Researcher: Which surface of the target does this nanobody cover? The target is small ribosomal subunit protein bS6 from Verrucomicrobiota.

Target sequence: MKRYEGLYILETAGKEENIKEAIDKISDEIKAHKGKVENVQKMDKKPFARGDAERNEGYYVNIIFQAPNDALPGLRSKLALTGLIYRQLYIIEPPPPRVKAKPALETTKA

Starting binder: QVQLVETGGGLVQPGGSLRLSCTASGFTLSNHNTTWYRQAPGKQRELVAVINSIDGETNYTDSVRGRFTISRDNTKNMVYLQMNSLKPEDTAVYYCNVPFSSSWGQGTQVTVSS

A model of the two together, with the target as the first chain:
């Protein structure tokens, strides 16, 4: 099992219910790949750096999860197939530090 | 008014090819991820292929990977599904759509007879 940070840019058509549906689909797919969601952080709408006149923003979500080492290629493909996600990026998170000082990485409390 | 229309289905022998077309009125398809779905008799609708609106990346369900190709032509506001090496299990009504659209077309029937 490894710990990952997934950054997702969602197509939501601007409605809150669509954000929840997309996040639920991502969470379900992580579980289907033997993963466990630890944390979900909704970040907000942000403009695309190169958006055209009809599309100039996306909704950013950060999800911390654990999954088997071999889960990411299948997870990425299945999520891309949903059509709900403009971009997905994955970063391997270090394990929390074992020292007494408790703020590990600030992202572990999000 | 937003409308999606699928065309290009038909009857074909195994190993044959078809090209499906998805057209839209009332919006620009290239601004949305566009997805092809299919539904066989007695089965649930399944995702087949998607083309990403931002970078044009394509993705496919495993059963069609290497045989089907999704593409788009922005000058015609069209998305296509090229289906090669067709098999009887590809028999279904095929639909295109965009995320969170409530507007489904009638679909186009693809029948692969063995």
């Amino acid at each position: 099992m490894k710990r990952y940070e997934g950054l997702y840019i969602l197509e939501t058509a601007g409605k809150e219910e669509n954000i929840k549906e997309a996040i639920d689909k991502i969470s379900d797919e992580i579980k289907a790949h033997k993963g466990k969601v630890e944390n979900v952080q909704k970040m907000d709408k942000k403009p695309f750096a190169r958006g055209d006149a009809e599309r100039n923003e996306g909704y950013y979500v950060n999800i911390i999860f654990q999954a088997p080492n071999d889960a990411l290629p299948g997870l990425r493909s299945k999520l891309a197939l949903t059509g709900l996600i403009y971009r997905q990026l994955y970063i391997i998170e270090p394990p929390p530090p074992r020292v007494k000082a408790k703020p590990a990485l600030e992202t572990t409390k999000a | 008014q937003v409308q999606l229309v699928e065309t290009g289905g038909g009857l074909v022998q195994p190993g044959g090819s078809l090209r499906l077309s998805c057209t839209a009125s009332g919006f620009t398809l290239s601004n949305h991820n566009t997805t092809w779905y299919r539904q066989a008799p007695g089965k649930q609708r399944e995702l087949v292929a998607v083309i990403n609106s931002i970078d044009g990346e394509t993705n496919y369900t495993d059963s069609v990977r290497g045989r089907f190709t999704i593409s788009r032509d922005n000058t015609k506001n069209m998305v296509y599904l090229q289906m090669n090496s067709l098999k009887p299990e590809d028999t279904a009504v095929y639909y295109c759509n965009v995320p969170f659209s409530s507007s489904w077309g009638q679909g186009t029937q693809v029948t692969v007879s063995s």

Modeller: It covers adjoining helices, loops and a strand, where target Leu81, Leu84 and Tyr86 offer hydrophobic surface among charged residues such as Glu11 and Arg76. Every structure and binding effect here is computed, not measured. Numbering is sequential along each chain, without an antibody scheme.

Researcher: Is the variant with asparagine 33 to isoleucine in CDR1 and asparagine 59 to arginine in CDR2 an improvement on the start?

Modeller: No, it is a predicted step backward. Binder Asn33 hydrogen bonds to the backbone of target Gly83 and Ile85, and binder Asn59 rests against target Ser77 and Ala80. The variant cannot be placed reliably. Isoleucine's side chain cannot form those bonds, but either change could be responsible.

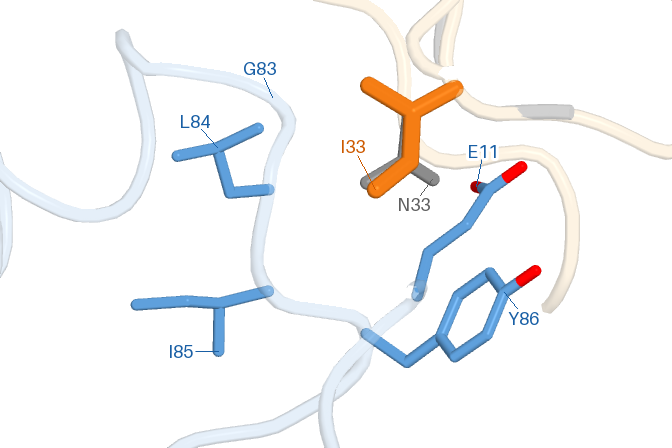
Asparagine 33 to isoleucine, overlaid on the earlier pose, with the old side chain gray, the new one orange and target residues including Gly83 and Ile85 blue. Dashes in these pictures mark polar contacts in a single prediction; the text counts only contacts that most of the models share.

Researcher: Does asparagine 31 to arginine, in CDR1, raise, lower or preserve binding?

Modeller: It raises predicted binding, and this becomes the best design so far. Asparagine's hydrogen bonds with target Glu54 and Arg55 give way to glancing contacts with target Arg50, Arg55, Asn56 and Tyr86. Binder Ser30 gains a backbone hydrogen bond to target Arg50, while binder Asn59 leaves target Ser77. These contacts do not clearly explain the gain.

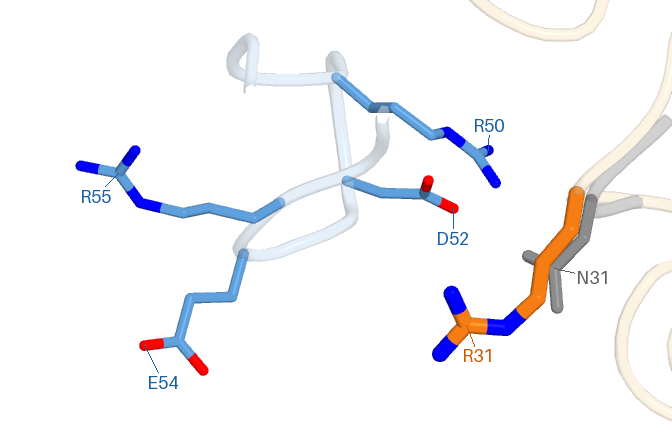
Asparagine 31 to arginine, with target Arg50, Asp52, Glu54 and Arg55.

Researcher: After asparagine 59 to histidine, does the binder attach better?

Modeller: No, it is predicted to attach far less well. Asparagine now lies against target Ala80 and Leu81, and with histidine no dependable arrangement emerges. The larger ring may fit poorly against that helix.

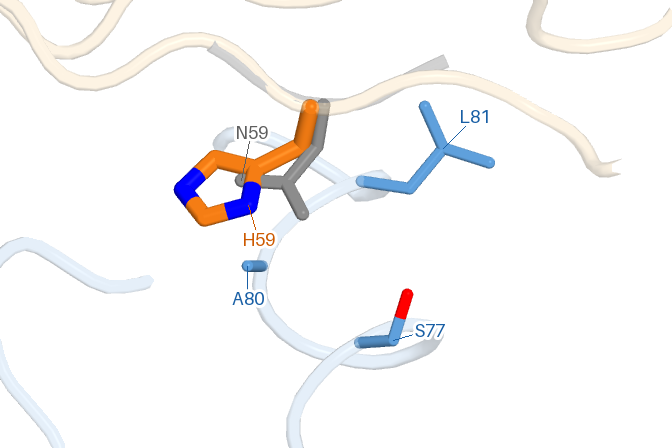
Asparagine 59 to histidine, with target Ser77, Ala80 and Leu81.

Researcher: Does serine 53 to tyrosine, in CDR2, leave binding intact?

Modeller: No, it severely impairs modelled binding. The serine's backbone hydrogen bonds to target Arg50, whereas the variant's placement is uncertain. There may be too little room for an aromatic ring.

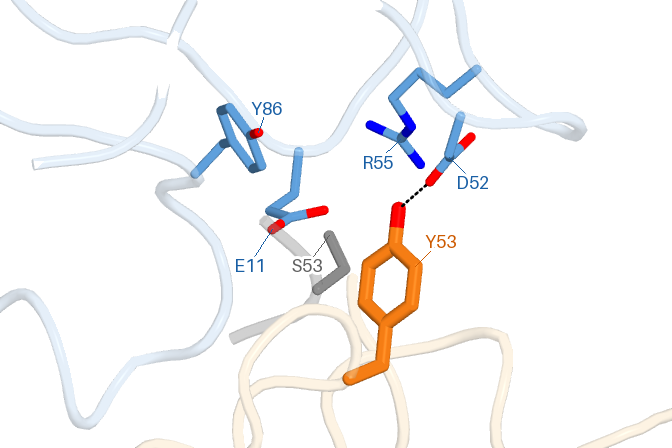
Serine 53 to tyrosine, with target Glu11, Asp52, Arg55 and Tyr86.

Researcher: What happens when the binder carries arginine 31 to aspartate?

Modeller: Binding is expected to deteriorate sharply. Arginine brushes the target loop around Arg55, while aspartate leaves the binder without a trustworthy pose. That loop also holds Asp52 and Glu54, which may welcome a positive charge and repel a negative one.

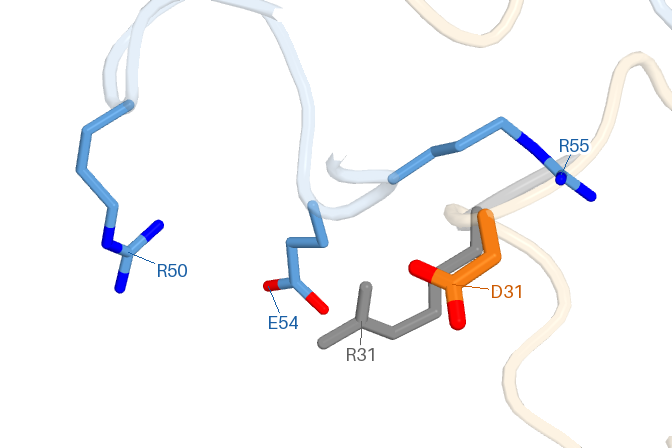
Arginine 31 to aspartate, with target Arg50, Glu54 and Arg55.

Researcher: Is histidine 32 to tyrosine, in CDR1, an improvement over the best design so far?

Modeller: No, it is a large predicted step backward. Histidine only grazes target Glu11 and Tyr86, and the variant has no reliable placement. Such light contacts do not explain so large a loss.

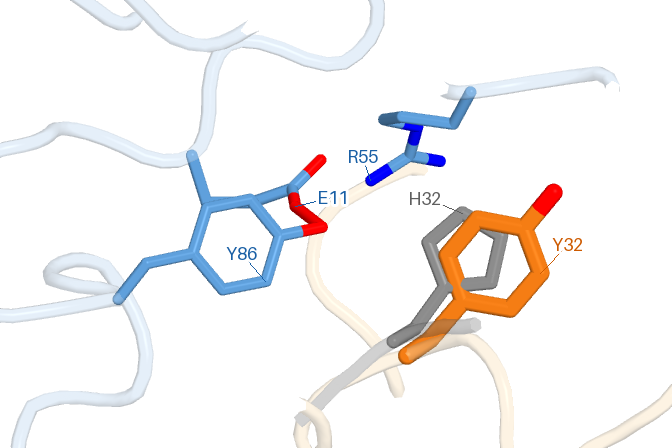
Histidine 32 to tyrosine, with target Glu11, Arg55 and Tyr86.

Researcher: Does isoleucine 54 to arginine, in CDR2, raise, lower or preserve binding?

Modeller: It raises computed binding and is carried forward. Isoleucine sits against target Phe48 and Tyr86. Arginine lies along target Tyr86 and Arg87 and hydrogen bonds to the Tyr86 backbone. Binder Asn33 also gains contact with target Glu11, though binder Ser30 loses its bond. The new interactions seem to outweigh the nearby positive charges of target Arg76 and Arg87.

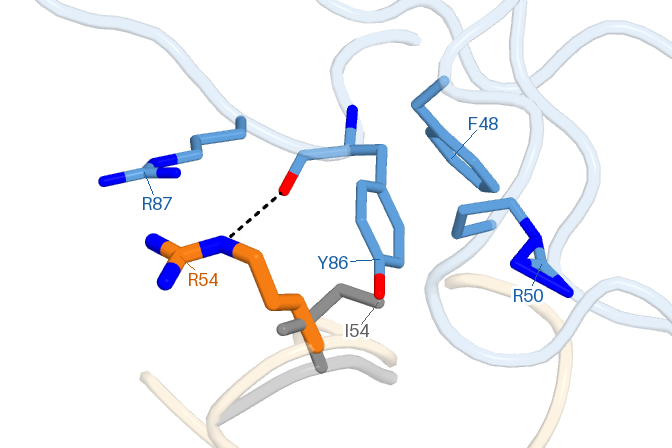
Isoleucine 54 to arginine, with target Phe48, Arg50, Tyr86 and Arg87.

Researcher: With phenylalanine 100 to arginine, in CDR3, does the binder attach better?

Modeller: No, it is predicted to attach less well. The ring nestles among target Thr12, Asn18, Glu21 and Leu84, while arginine merely skims target Ala13. Losing that packing is the likely cost.

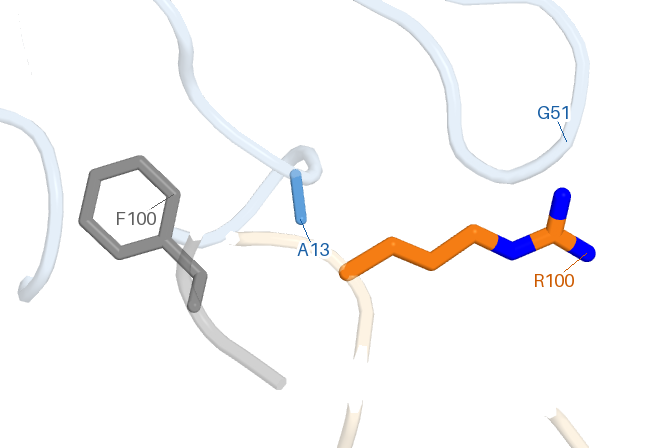
Phenylalanine 100 to arginine, with the old binder overlaid on the new pose beside target Ala13 and Gly51.

Researcher: Does serine 53 to methionine leave binding intact?

Modeller: No, predicted binding falls steeply. In the best design so far, this serine hydrogen bonds to target Glu11. Methionine is bulkier and lacks the hydroxyl, which may be why no convincing complex emerges.

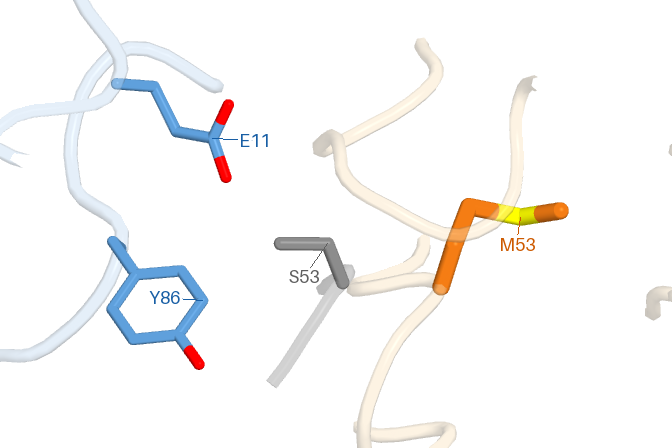
Serine 53 to methionine, overlaid on the earlier pose, with target Glu11 and Tyr86.

Researcher: What happens to binding with arginine 54 to tyrosine?

Modeller: It is expected to stay about level, so arginine remains. Tyrosine keeps the packing against target Tyr86 and Arg87, avoids the like charges, and hydrogen bonds to Arg87 instead of the Tyr86 backbone. Packing plus a hydrogen bond appears to matter more here than charge.

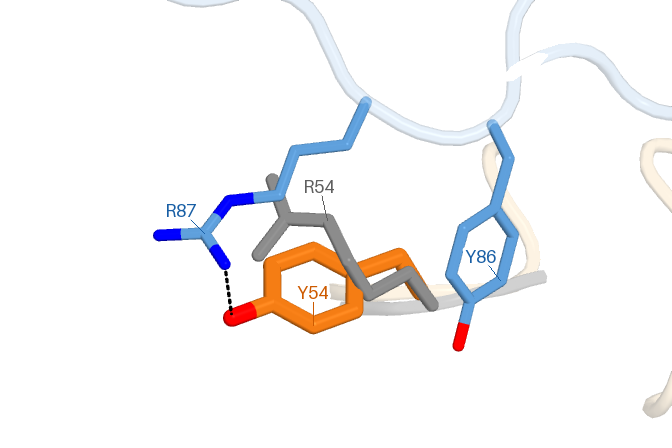
Arginine 54 to tyrosine, with target Tyr86 and Arg87.

Researcher: Is the variant with proline 99 to tyrosine, in CDR3, an improvement?

Modeller: No, it is a modelled step backward. Proline touches target Glu11, and tyrosine adds target Thr12, but binder Phe100 loses its hold on target Thr12, Asn18 and Leu84. Proline's rigid backbone may be what positions that neighbouring ring.

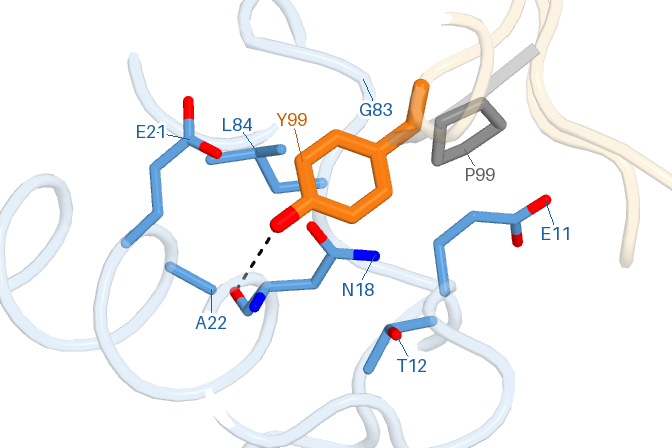
Proline 99 to tyrosine, with target Glu11, Thr12, Asn18 and Leu84.

Researcher: Does phenylalanine 100 to glycine raise, lower or preserve binding?

Modeller: It greatly lowers predicted binding. The ring's contacts with target Thr12, Asn18, Glu21 and Leu84 are replaced by a backbone hydrogen bond to target Lys15. Glycine has no side chain to cover that surface and may also loosen the loop.

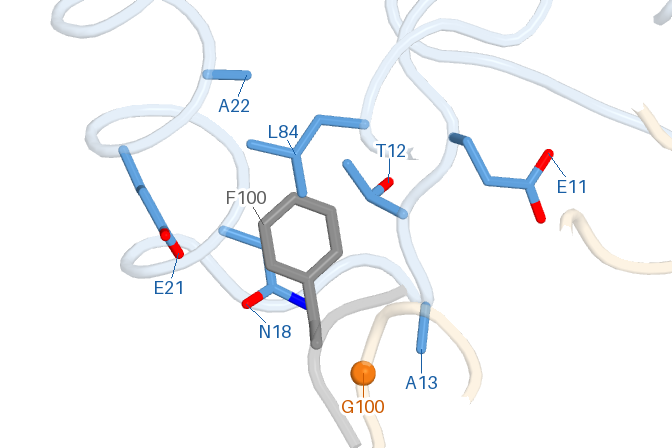
Phenylalanine 100 to glycine, with target Thr12, Asn18, Glu21 and Leu84.

Researcher: After proline 99 to arginine, does the binder attach better?

Modeller: No, it is computed to attach far less well. Arginine keeps proline's contact with target Glu11, reaches target Asn18 and Leu84, and forms a salt bridge with target Glu21. Yet binder Phe100 again loses its packing, and the additions apparently cannot make up for that.

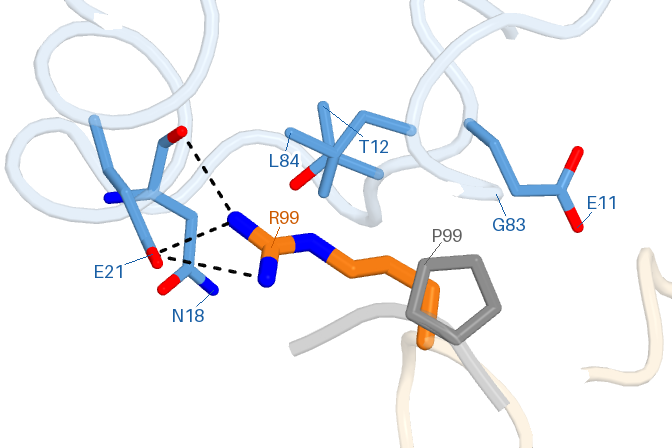
Proline 99 to arginine, with target Glu11, Asn18, Glu21 and Leu84.

Researcher: Does proline 99 to glutamate leave binding intact?

Modeller: No, it badly impairs predicted binding, and the binder's position becomes uncertain. The change removes proline's constraint and puts an acid where proline meets target Glu11, so repulsion may add to the damage.

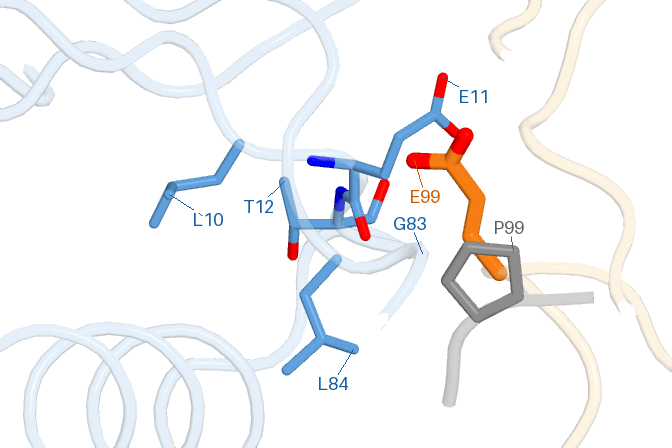
Proline 99 to glutamate, overlaid on the earlier pose, with target Glu11, Thr12 and Leu84.

Researcher: What happens when the binder carries serine 102 to lysine, in CDR3?

Modeller: Binding is predicted to improve, and the change is kept. Serine has no lasting contact with the target, whereas lysine forms a salt bridge with target Glu21. Its long, positive side chain seems to reach that helix without displacing anything.

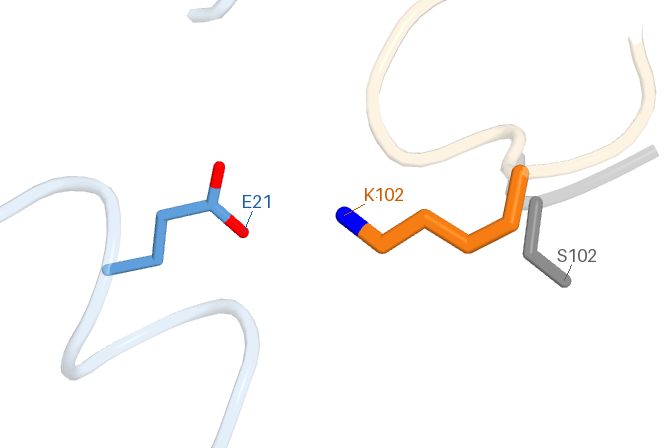
Serine 102 to lysine, with target Glu21.

Researcher: Is serine 53 to arginine an improvement over the best design so far?

Modeller: No, it is a major predicted setback. Serine's hydrogen bond to target Glu11 gives way to salt bridges with target Glu11 and Asp52 and packing against target Tyr86. But the arginine approaches the positive target Arg55, and binder Asn33 and Asn52 lose their bonds to the backbone of target Ile85. As with tyrosine and methionine, bulk here probably disturbs the fit.

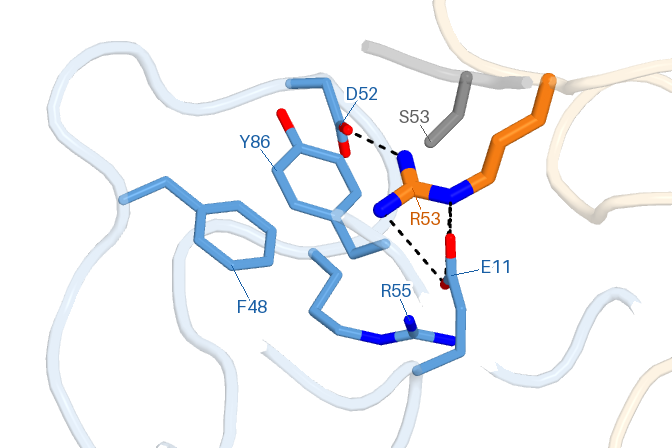
Serine 53 to arginine, with target Glu11, Asp52, Arg55 and Tyr86.

Researcher: Do asparagine 33 to serine in CDR1 and valine 50 to alanine in CDR2 together raise, lower or preserve binding?

Modeller: They raise modelled binding, and both are kept. Serine gives up asparagine's bonds to the backbone of target Gly83 and Ile85, but still touches Gly83 and adds a side-chain hydrogen bond to target Glu11. Alanine, like valine, rests on target Leu81. Binder Leu47 and Asn59 gain contact with target Thr82 and Leu81 respectively, though binder Arg54 nears target Arg76. Smaller residues may let the surfaces settle together, but neither change can be credited alone.

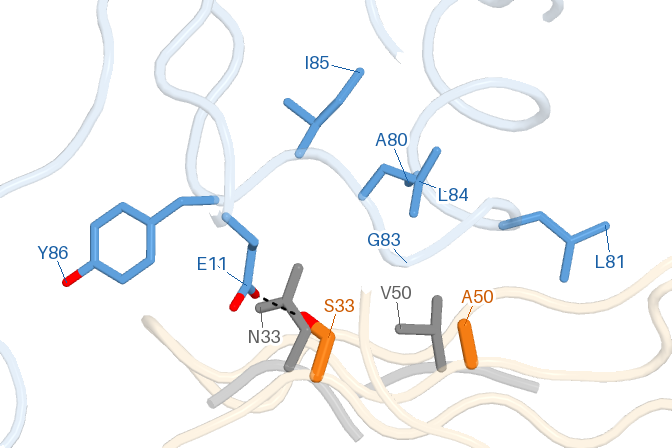
Asparagine 33 to serine and valine 50 to alanine, with target Glu11, Leu81, Gly83 and Ile85.

Researcher: Which design is best overall?

Modeller: The one carrying Arg31, Ser33, Ala50, Arg54 and Lys102, which is predicted to bind far better than the start.

Final binder: QVQLVETGGGLVQPGGSLRLSCTASGFTLSRHSTTWYRQAPGKQRELVAAINSRDGETNYTDSVRGRFTISRDNTKNMVYLQMNSLKPEDTAVYYCNVPFSKSWGQGTQVTVSS

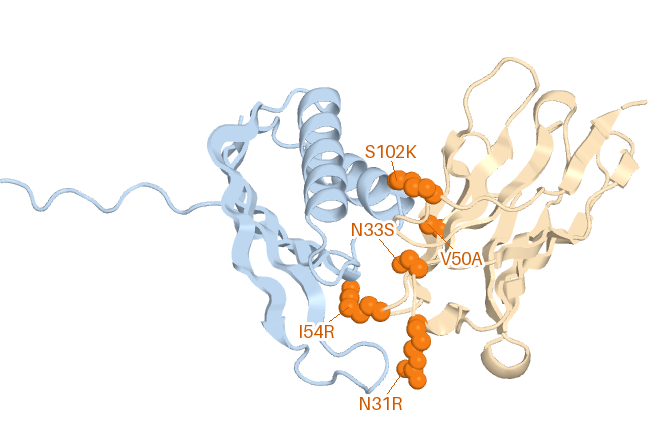
The whole final complex, with the target pale blue, the binder pale orange and side chains that differ from the start as orange spheres.

Researcher: What does this target want from a binder?

Modeller: In CDR3, the predictions favor an aromatic Phe100 against the target patch around Thr12, Asn18 and Leu84, with Pro99 beside it. They favor positive side chains that reach target acids: in the final model, binder Lys102 pairs with target Glu21, and binder Arg31 with target Asp52.

They also favor small hydroxyl side chains facing target Glu11, namely binder Ser53 and Ser33, the latter assessed only alongside Ala50. Binder position 54 suits arginine or tyrosine, each packing and hydrogen bonding along target Tyr86 and Arg87. Binder Leu47, Ala50 and Asn59 cover target Leu81. Binder Asn52 bonds to the target backbone and binder Glu57 pairs with target Arg76, though no variant changes either.

The predictions argue against bulk at binder position 53, acids at 31 or 99, tyrosine at 32, histidine at 59, and replacing Pro99 or Phe100. Even a new salt bridge looks a poor trade when it costs neighbouring residues their packing or backbone hydrogen bonds.